Client: The target is a protease complex subunit PrcB family protein from Alteromonadales.

Target sequence: MKRLLILIPFIFQIQGCYDANATSPPPPPQPVEYEIMHESQYNEYADSTSKSVIVIRNQTDYENELLKRTSESIKAVNFEKETILLIDMGTRNTGGYSIAIPSVTVENDHVRAQVLLGLPGNNCVTTEALTNPFKLIKLNTTNEILVTEEITVSSC

Starting minibinder sequence: MSKKEKTFRIDYIVRDFDEDGKPFSVIYRFYDADDNLIKEVIENYPPGEKPKKYLASEFPEELR

Predicted starting complex, target first:
């Protein structure tokens, strides 16, 4: 008695399904570890600073920028693996300004730092204090940095 | 009373070149609330020089 072997090749060699999608796009952006090292609403010294965004890659530049703003102690940084981002809003005539960093992510071959700047709107009640909001942020990367500042003005 | 205000965006691309003889540079891109590119400014520095001050006149009035 002969037995029939039923082949189910049925074209079921269905690698086609994976093939079309096997070359999927790159994975979504990955988060980068970061830490706020120094922050204040005030510059401790009489010298005002201008609005600036500074990427710091070495200890000398870190120390120099810190000493312009505050007497806080220098903190440990390994610039072979880490980078400092300074966000400075400059001298402001009122309170009501803010700096937030909602995310830091790897995008292809660079790191994007998202920064939100909050400004008081024309109708907002604010203090009449001189302020100088700044943050120094340690990023766990040495990649090229793209900084995106999104500015939001409150309406009151 | 409280309302969302229009936003704008500034992108900063800090380019530290590893190759000898290339300048340090910063690219600024200014976008309106609808993400339309308004202006691009490119600052190049001689080798070994970096920005110590930003050009305040390049920022919107709200940030000067």
């Amino acid at each position: 008695m002969k037995r029939l072997l039923i082949l189910i090749p049925f074209i079921f060699q269905i690698q086609g399904c994976y093939d079309a999608n096997a070359t999927s796009p790159p994975p979504p952006p990955q988060p980068v570890e970061y830490e706020i090292m120094h922050e204040s609403q005030y510059n401790e010294y009489a010298d005002s600073t201008s609005k600036s965004v500074i990427v710091i890659r070495n200890q000398t530049d870190y120390e120099n920028e810190l000493l312009k703003r505050t007497s806080e102690s220098i903190k440990a940084v390994n610039f072979e693996k880490e980078t400092i981002l300074l966000i400075d809003m400059g001298t402001r005539n009122t309170g009501g300004y803010s700096i937030a960093i909602p995310s830091v992510t790897v995008e292809n071959d660079h790191v994007r730092a998202q920064v939100l700047l909050g400004l008081p709107g024309n109708n907002c009640v604010t203090t009449e204090a001189l302020t100088n909001p700044f943050k120094l942020i340690k990023l766990n990367t040495t990649n090229e940095i793209l900084v995106t500042e999104e500015i939001t003005v409150s309406s009151c | 009373m409280s309302k969302k205000e229009k936003t704008f965006r500034i992108d900063y691309i800090v380019r530290d070149f590893d190759e000898d003889g290339k300048p340090f540079s910063v690219i600024y891109r200014f976008y309106d609330a609808d993400d339309n590119l308004i202006k691009e400014v490119i600052e190049n520095y001689p080798p070994g020089e970096k920005p110590k001050k930003y050009l305040a006149s390049e920022f919107p009035e709200e940030l000067r």

Consultant: All the structures and binding outcomes here are computed predictions, with no experimental measurements behind them.

Client: Does the binder bind the target better with p.Leu63Phe?

Consultant: No, it is predicted to bind far worse. In the binder's C-terminal loop, Leu63 nestles against target Lys51, Leu119 and Ile151, while its backbone hydrogen-bonds to target Arg92. With phenylalanine, no reliable binding arrangement emerges. Both side chains are hydrophobic, so the rigid, larger ring may simply not fit. The starting design remains the reference for comparison.

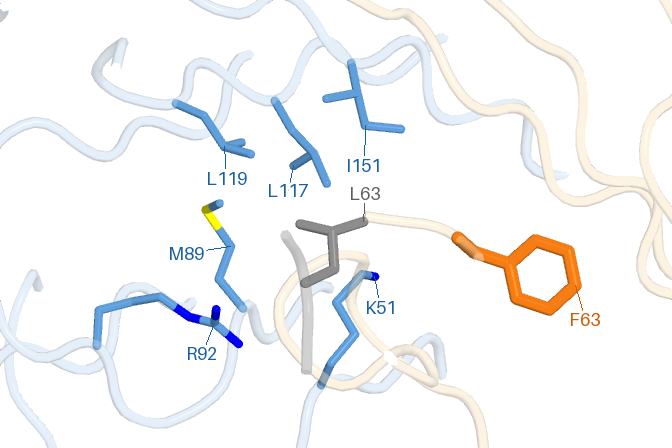
The p.Leu63Phe variant laid onto the earlier pose, with the old side chain gray, the new one orange, and target residues including Lys51, Arg92, Leu119 and Ile151 blue. The close-ups each come from a single predicted structure, whose polar contacts are dashed; only those that persist from model to model count as bonds in the text.

Client: What happens to binding in the p.Lys53Asp variant?

Consultant: It is predicted to go down. Binder loop residue Lys53 has no lasting target contact, and aspartate only grazes target Lys51 and Ser52. The binder shifts, however, breaking its Asp16 salt bridge to target Arg57 and separating its Tyr54 from target Ser52. The charge reversal may act through that shift. The reference stays.

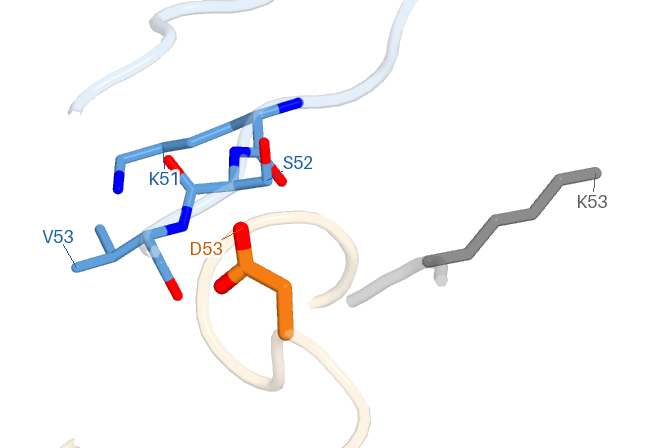
The p.Lys53Asp replacement beside target Lys51, Ser52 and Val53, with the old binder laid onto the new pose.

Client: Is p.Met1Ala + p.Arg9Ser predicted to improve on the reference?

Consultant: No, it is roughly equal. Neither residue at binder position 1 engages the target. On the binder's first strand, Arg9 rests on target Thr148, near the similarly charged target Arg112, whereas serine meets target Glu150. Binder Lys53 gains a hydrogen bond to target Ser50, but binder Ile10, Asp11 and Tyr54 lose some packing. Gains and losses may cancel, and neither replacement is kept.

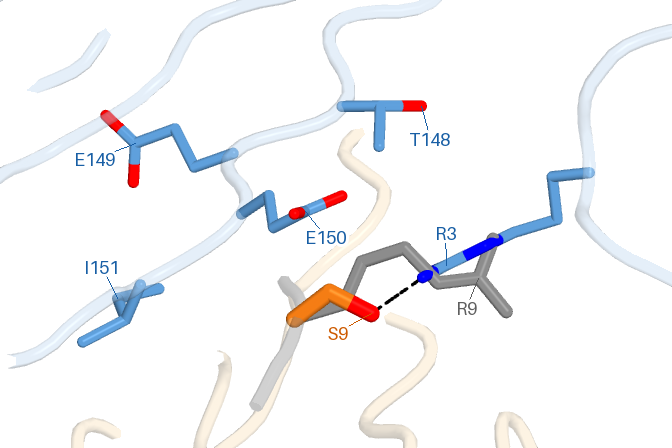
The p.Arg9Ser replacement with target residues including Thr148, Glu149 and Glu150.

Client: Does p.Asp11Ser make the binder bind better?

Consultant: No, predicted binding is worse. Asp11, on the binder's first strand, lies against target Leu146 and Thr148 and hydrogen-bonds to the latter. Serine keeps that bond but loses the packing. Farther along, backbone bonds from binder Lys3 and Glu5 to target Ser155 and Val153 disappear, suggesting that the strand sits less securely. Asp11 stays.

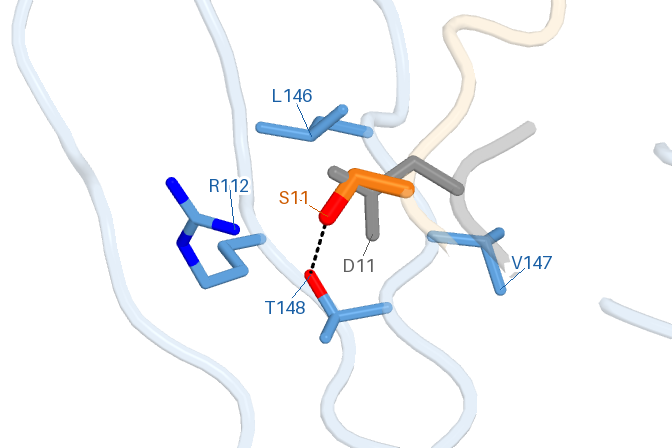
The p.Asp11Ser replacement with target Arg112, Leu146, Val147 and Thr148.

Client: What happens to binding with p.Arg15Ala + p.Glu62Gln?

Consultant: It is expected to fall. On the binder's first strand, alanine cannot reproduce the salt bridge from Arg15 to target Glu144. In the binder's terminal loop, Gln62 still touches target Leu119 but lacks the backbone hydrogen bond that glutamate makes to target Arg92. Either loss could matter, and the reference is unchanged.

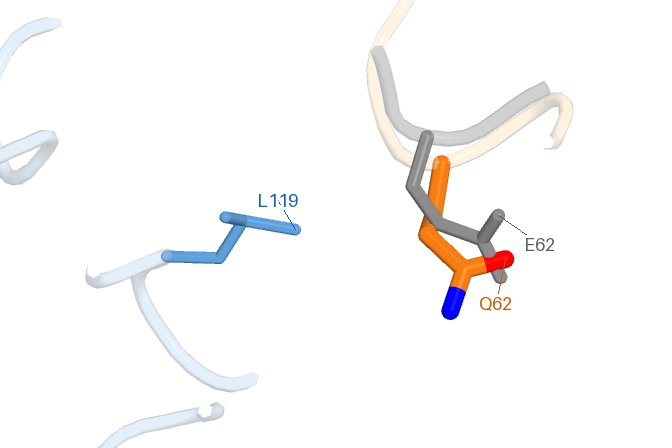
The p.Glu62Gln replacement beside target Leu119.

Client: Do the predictions put p.Glu5Asp + p.Arg15Asn ahead of the reference?

Consultant: No, it is a large step backward. Both positions lie on the binder's first strand, where Glu5 pairs its backbone with target Val153 and Arg15 forms the salt bridge to target Glu144. The variant cannot be placed on the target with confidence, so there are no new contacts to show which shortened side chain is responsible. Both are dropped.

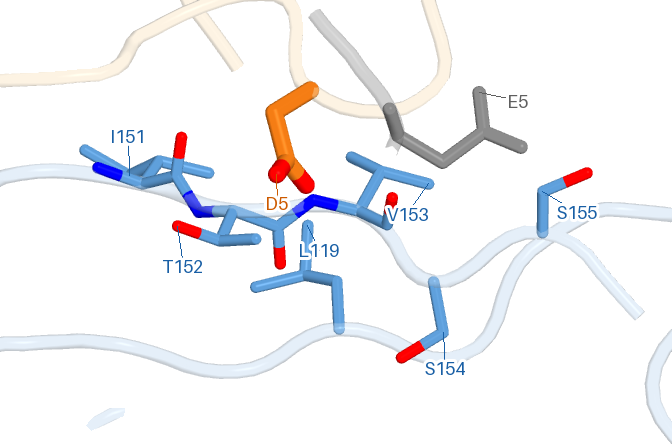
The p.Glu5Asp replacement laid onto the earlier pose, near target Thr152, Val153, Ser154 and Ser155.

Client: Does the binder bind better with p.Arg15Lys + p.Lys52Tyr?

Consultant: Yes, it is predicted to bind better. Binder Lys15 keeps the positive charge and leans on target Glu144, though without the salt bridge. Binder loop position 52 has no stable contact before or after. Elsewhere, binder Phe17 settles onto target Val55 and Arg57, and the backbone of binder Asp20 hydrogen-bonds to target Asn58, while binder Asp16 loses its bridge to target Arg57. A better seated loop may explain the gain, but neither replacement can be credited alone. This variant becomes the reference.

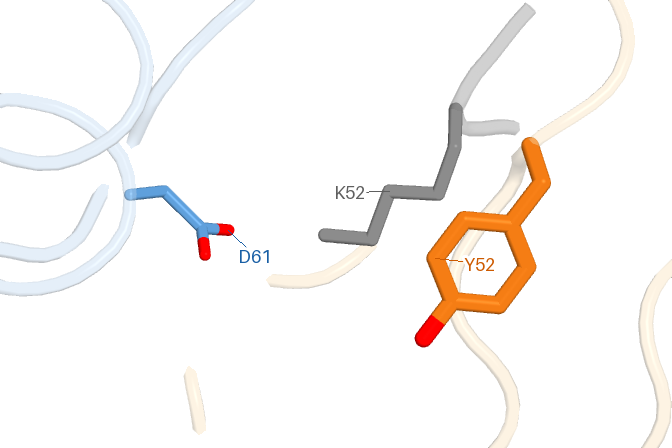
The p.Lys52Tyr replacement with target Asp61.

Client: What happens to binding when p.Lys53Asp is made on this reference?

Consultant: Modelled binding goes down. Aspartate brushes target Ser50, Lys51 and Ser52, where lysine has no persistent contact. Binder Lys15 and Asp16 gain salt bridges to target Glu144 and Arg57, but the new contacts of binder Phe17 and Asp20 vanish. Those loop contacts may be worth more than the bridges. Lys53 stays.

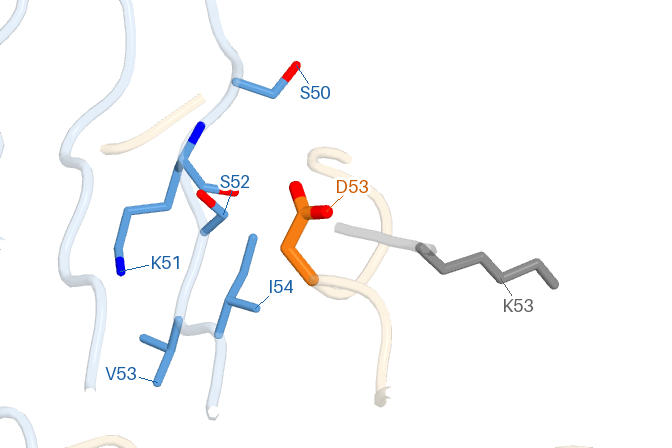
The p.Lys53Asp replacement near target Ser50 through Ile54, with the old binder laid onto the new pose.

Client: Is p.Ser25Lys predicted to be an improvement?

Consultant: Yes, an improvement. Position 25 is on the binder's second strand, and neither serine nor the longer, positively charged lysine makes a sustained contact with the target. The contacts do not explain this result. Lys25 joins the reference.

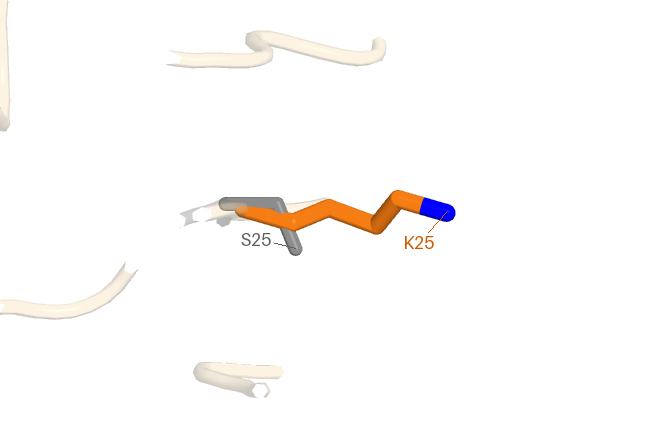
The p.Ser25Lys replacement, with no target residue close enough to be drawn.

Client: Is binding better with p.Ile10Val + p.Phe59Ile?

Consultant: No, it is computed to be far worse. On the binder's first strand, Val10 preserves backbone pairing with target Glu149 but loses isoleucine's contact with target Ile151. In the binder's terminal loop, Phe59 lies against target Lys51, while Ile59 finds no regular partner. Binder Glu62 also leaves target Leu119. Smaller side chains plausibly leave this area underpacked, although their effects cannot be separated. Neither is kept.

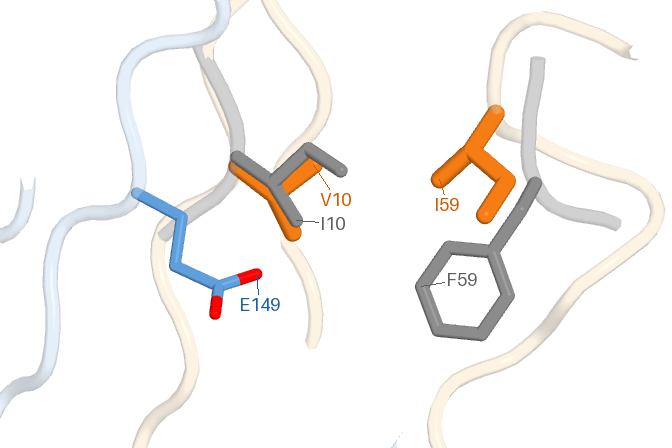
The p.Ile10Val + p.Phe59Ile replacements with target Glu149, the old binder laid onto the new pose.

Client: What does p.Lys22Arg do to binding?

Consultant: Predicted binding goes up. Binder loop residue Lys22 has no steady partner on the target, whereas arginine forms a salt bridge with target Asp61. The charge is unchanged, so arginine's reach and its broad guanidinium group, well suited to a carboxylate, probably make the difference. The gain comes despite binder Ile13 and Leu63 losing packing against target Leu146 and Leu119, respectively. This is the new reference.

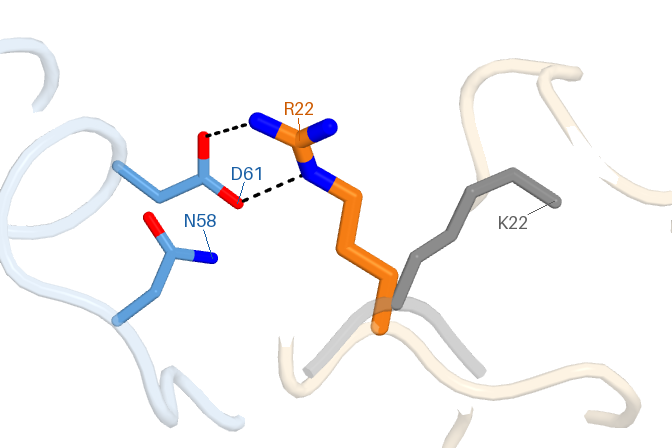
The p.Lys22Arg replacement with target Asn58 and Asp61.

Client: Is p.Phe8Tyr + p.Arg22Gln expected to improve on that reference?

Consultant: No, it is a step backward. On the binder's first strand, Tyr8 keeps phenylalanine's backbone bond and packing with target Ile151. Binder Gln22 still reaches target Asp61, but a hydrogen bond replaces the salt bridge. Losing the charge pair is the more visible explanation, though the added hydroxyl at position 8 may contribute. Phe8 and Arg22 stay.

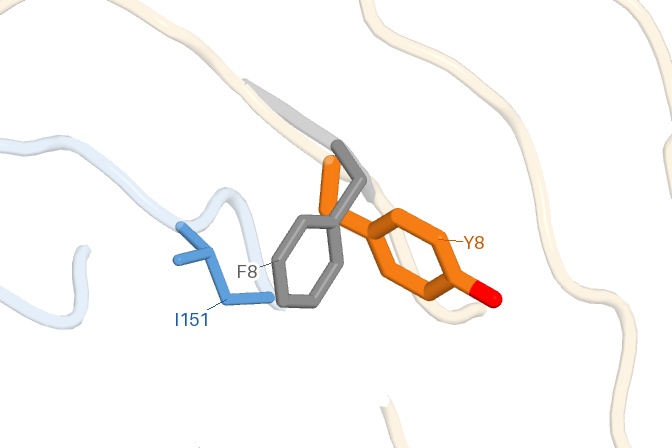
The p.Phe8Tyr replacement beside target Ile151.

Client: Does the binder hold the target better with p.Val14Leu?

Consultant: No, the prediction is far worse. Val14, on the binder's first strand, touches target Val55 and pairs its backbone with target Ile145. Leucine retains the side-chain contact but loses the backbone bond, and binder Phe17 comes away from target Val55. Compact, beta-branched valine suits a strand, and the longer leucine may crowd this spot. Val14 stays.

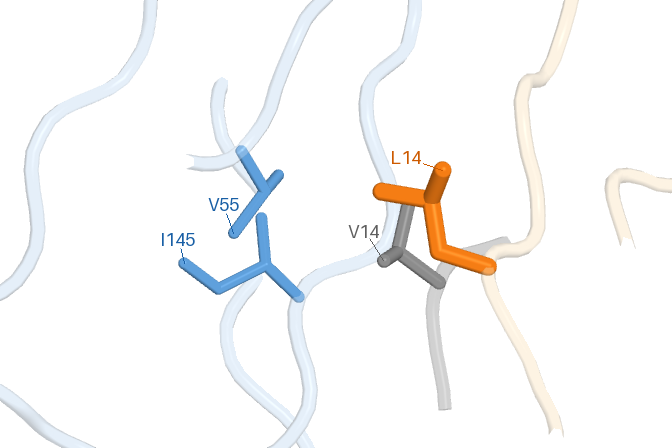
The p.Val14Leu replacement with target Val55 and Ile145.

Client: What happens to binding in the p.Ile13Ser + p.Gly21Tyr variant?

Consultant: It is predicted to drop sharply. The binder's strand residue Ile13 only skims target Ile145 and Leu146, and its loop residue Gly21 skims target Arg57 and Asn58. Yet the variant yields no trustworthy complex. Serine might weaken the strand, or tyrosine might disrupt a turn that needs glycine's flexibility, but the contacts cannot settle it. The reference stands.

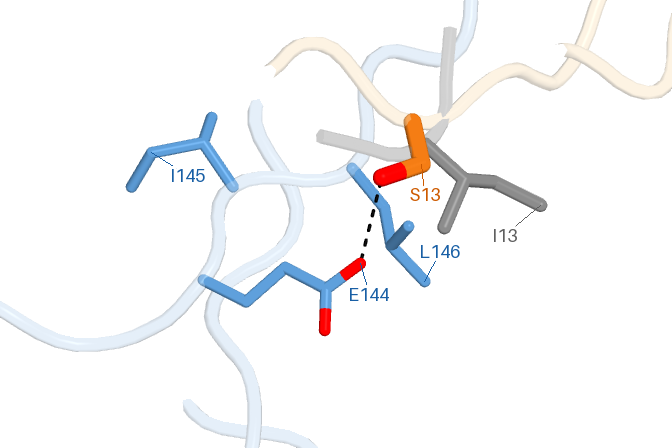
The p.Ile13Ser replacement with target Glu144, Ile145 and Leu146.

Client: Is p.Ala56Gly a predicted improvement on the reference?

Consultant: No, a step backward. Binder loop residue Ala56 lightly touches target Ser50 and Lys51, and glycine is similarly marginal beside target Lys51 and Ser52. Binder Leu63 even regains contact with target Leu119, so the contacts offer little explanation. Glycine may make the loop too flexible. Ala56 is retained.

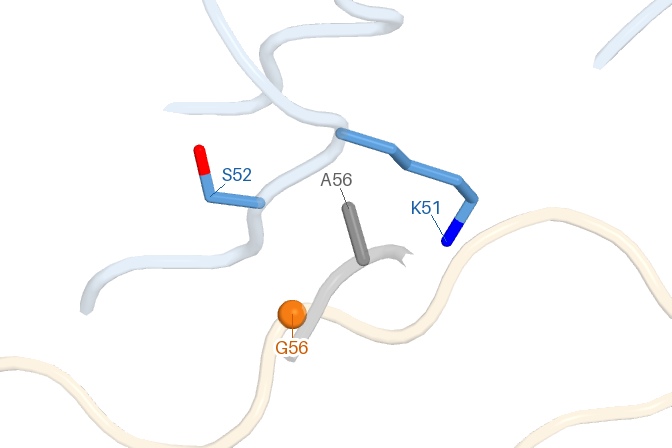
The p.Ala56Gly replacement near target Lys51 and Ser52, with the old binder laid onto the new pose.

Client: Does the binder bind better with p.Tyr12Asn?

Consultant: No, modelled binding is far worse. From the binder's first strand, Tyr12 spreads over target Val53, Val147 and Glu149 and hydrogen-bonds to target Lys51 and Glu149. Asparagine still touches target Val53 and bonds to target Val147 and Glu149, but loses the rest of the packing and the bond to target Lys51. A small polar group apparently cannot stand in for the broad ring. Tyr12 stays.

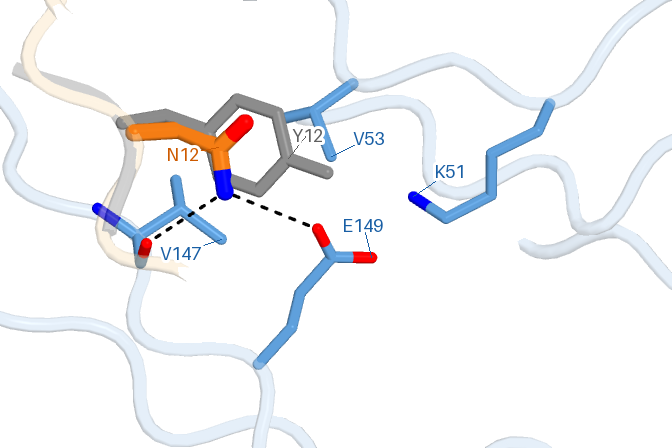
The p.Tyr12Asn replacement with target Lys51, Val53, Val147 and Glu149.

Client: How does binding respond to p.Phe17Leu?

Consultant: It is expected to fall steeply. Binder loop residue Phe17 rests against target Val55, Arg57 and Glu144, while leucine holds none of them. Binder Val14 also loses its backbone bond to target Ile145. New salt bridges from binder Lys15 and Lys50 to target Glu144 and Glu65 do not compensate, suggesting that the flat ring helps anchor this end of the strand. The replacement is not kept.

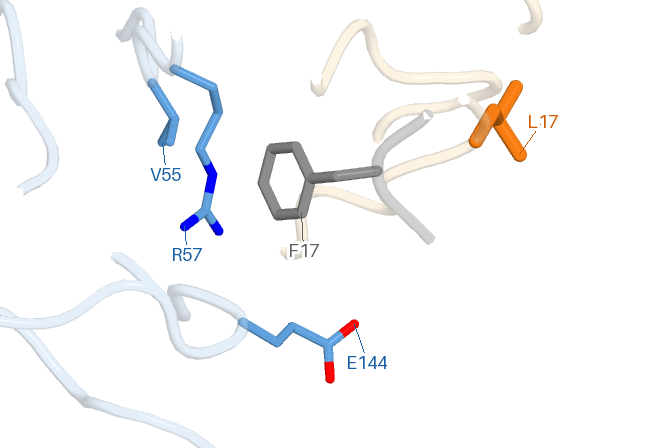
The p.Phe17Leu replacement with target Val55, Arg57 and Glu144.

Client: Which design comes out best overall?

Consultant: The one carrying p.Arg15Lys + p.Lys22Arg + p.Ser25Lys + p.Lys52Tyr. It is predicted to bind far better than the start, and its interface is modelled with confidence.

Its sequence: MSKKEKTFRIDYIVKDFDEDGRPFKVIYRFYDADDNLIKEVIENYPPGEKPYKYLASEFPEELR

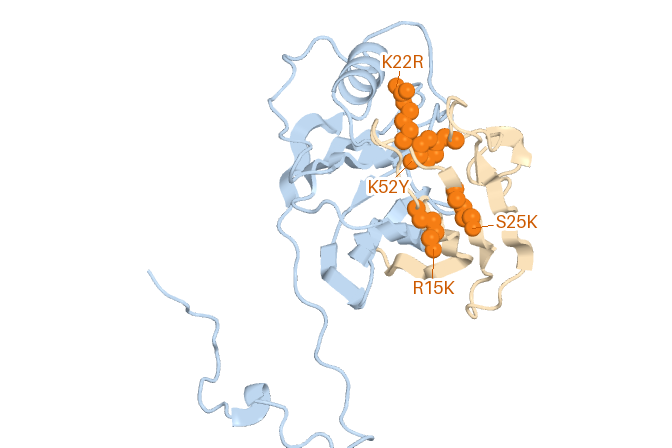
The whole final complex, with the target pale blue, the binder pale orange, and side chains that differ from the start as orange spheres.

Client: What does this target want from a binder?

Consultant: The predictions favor a binder strand whose backbone pairs along target Ile145 to Ser155. The clearest side-chain preferences on the binder are tyrosine at 12 for packing and hydrogen bonds, compact valine at 14, an aromatic ring at 17, aspartate over serine at 11, and leucine over phenylalanine at 63. Arginine at 22 adds a salt bridge to target Asp61. Binder Lys25 helps for unclear reasons, and binder Lys15 and Tyr52 are supported only as a pair, with the tyrosine touching target Ile54 and hydrogen-bonding to the backbone of target Val55 in the final model.

On the binder, the predictions argue against aspartate at 53, glycine at 56, shrinking Ile10 and Phe59 together, and combining serine at 13 with tyrosine at 21. They favor an added salt bridge when the strand pairing and aromatic contacts survive, and disfavor trading those contacts away to gain one.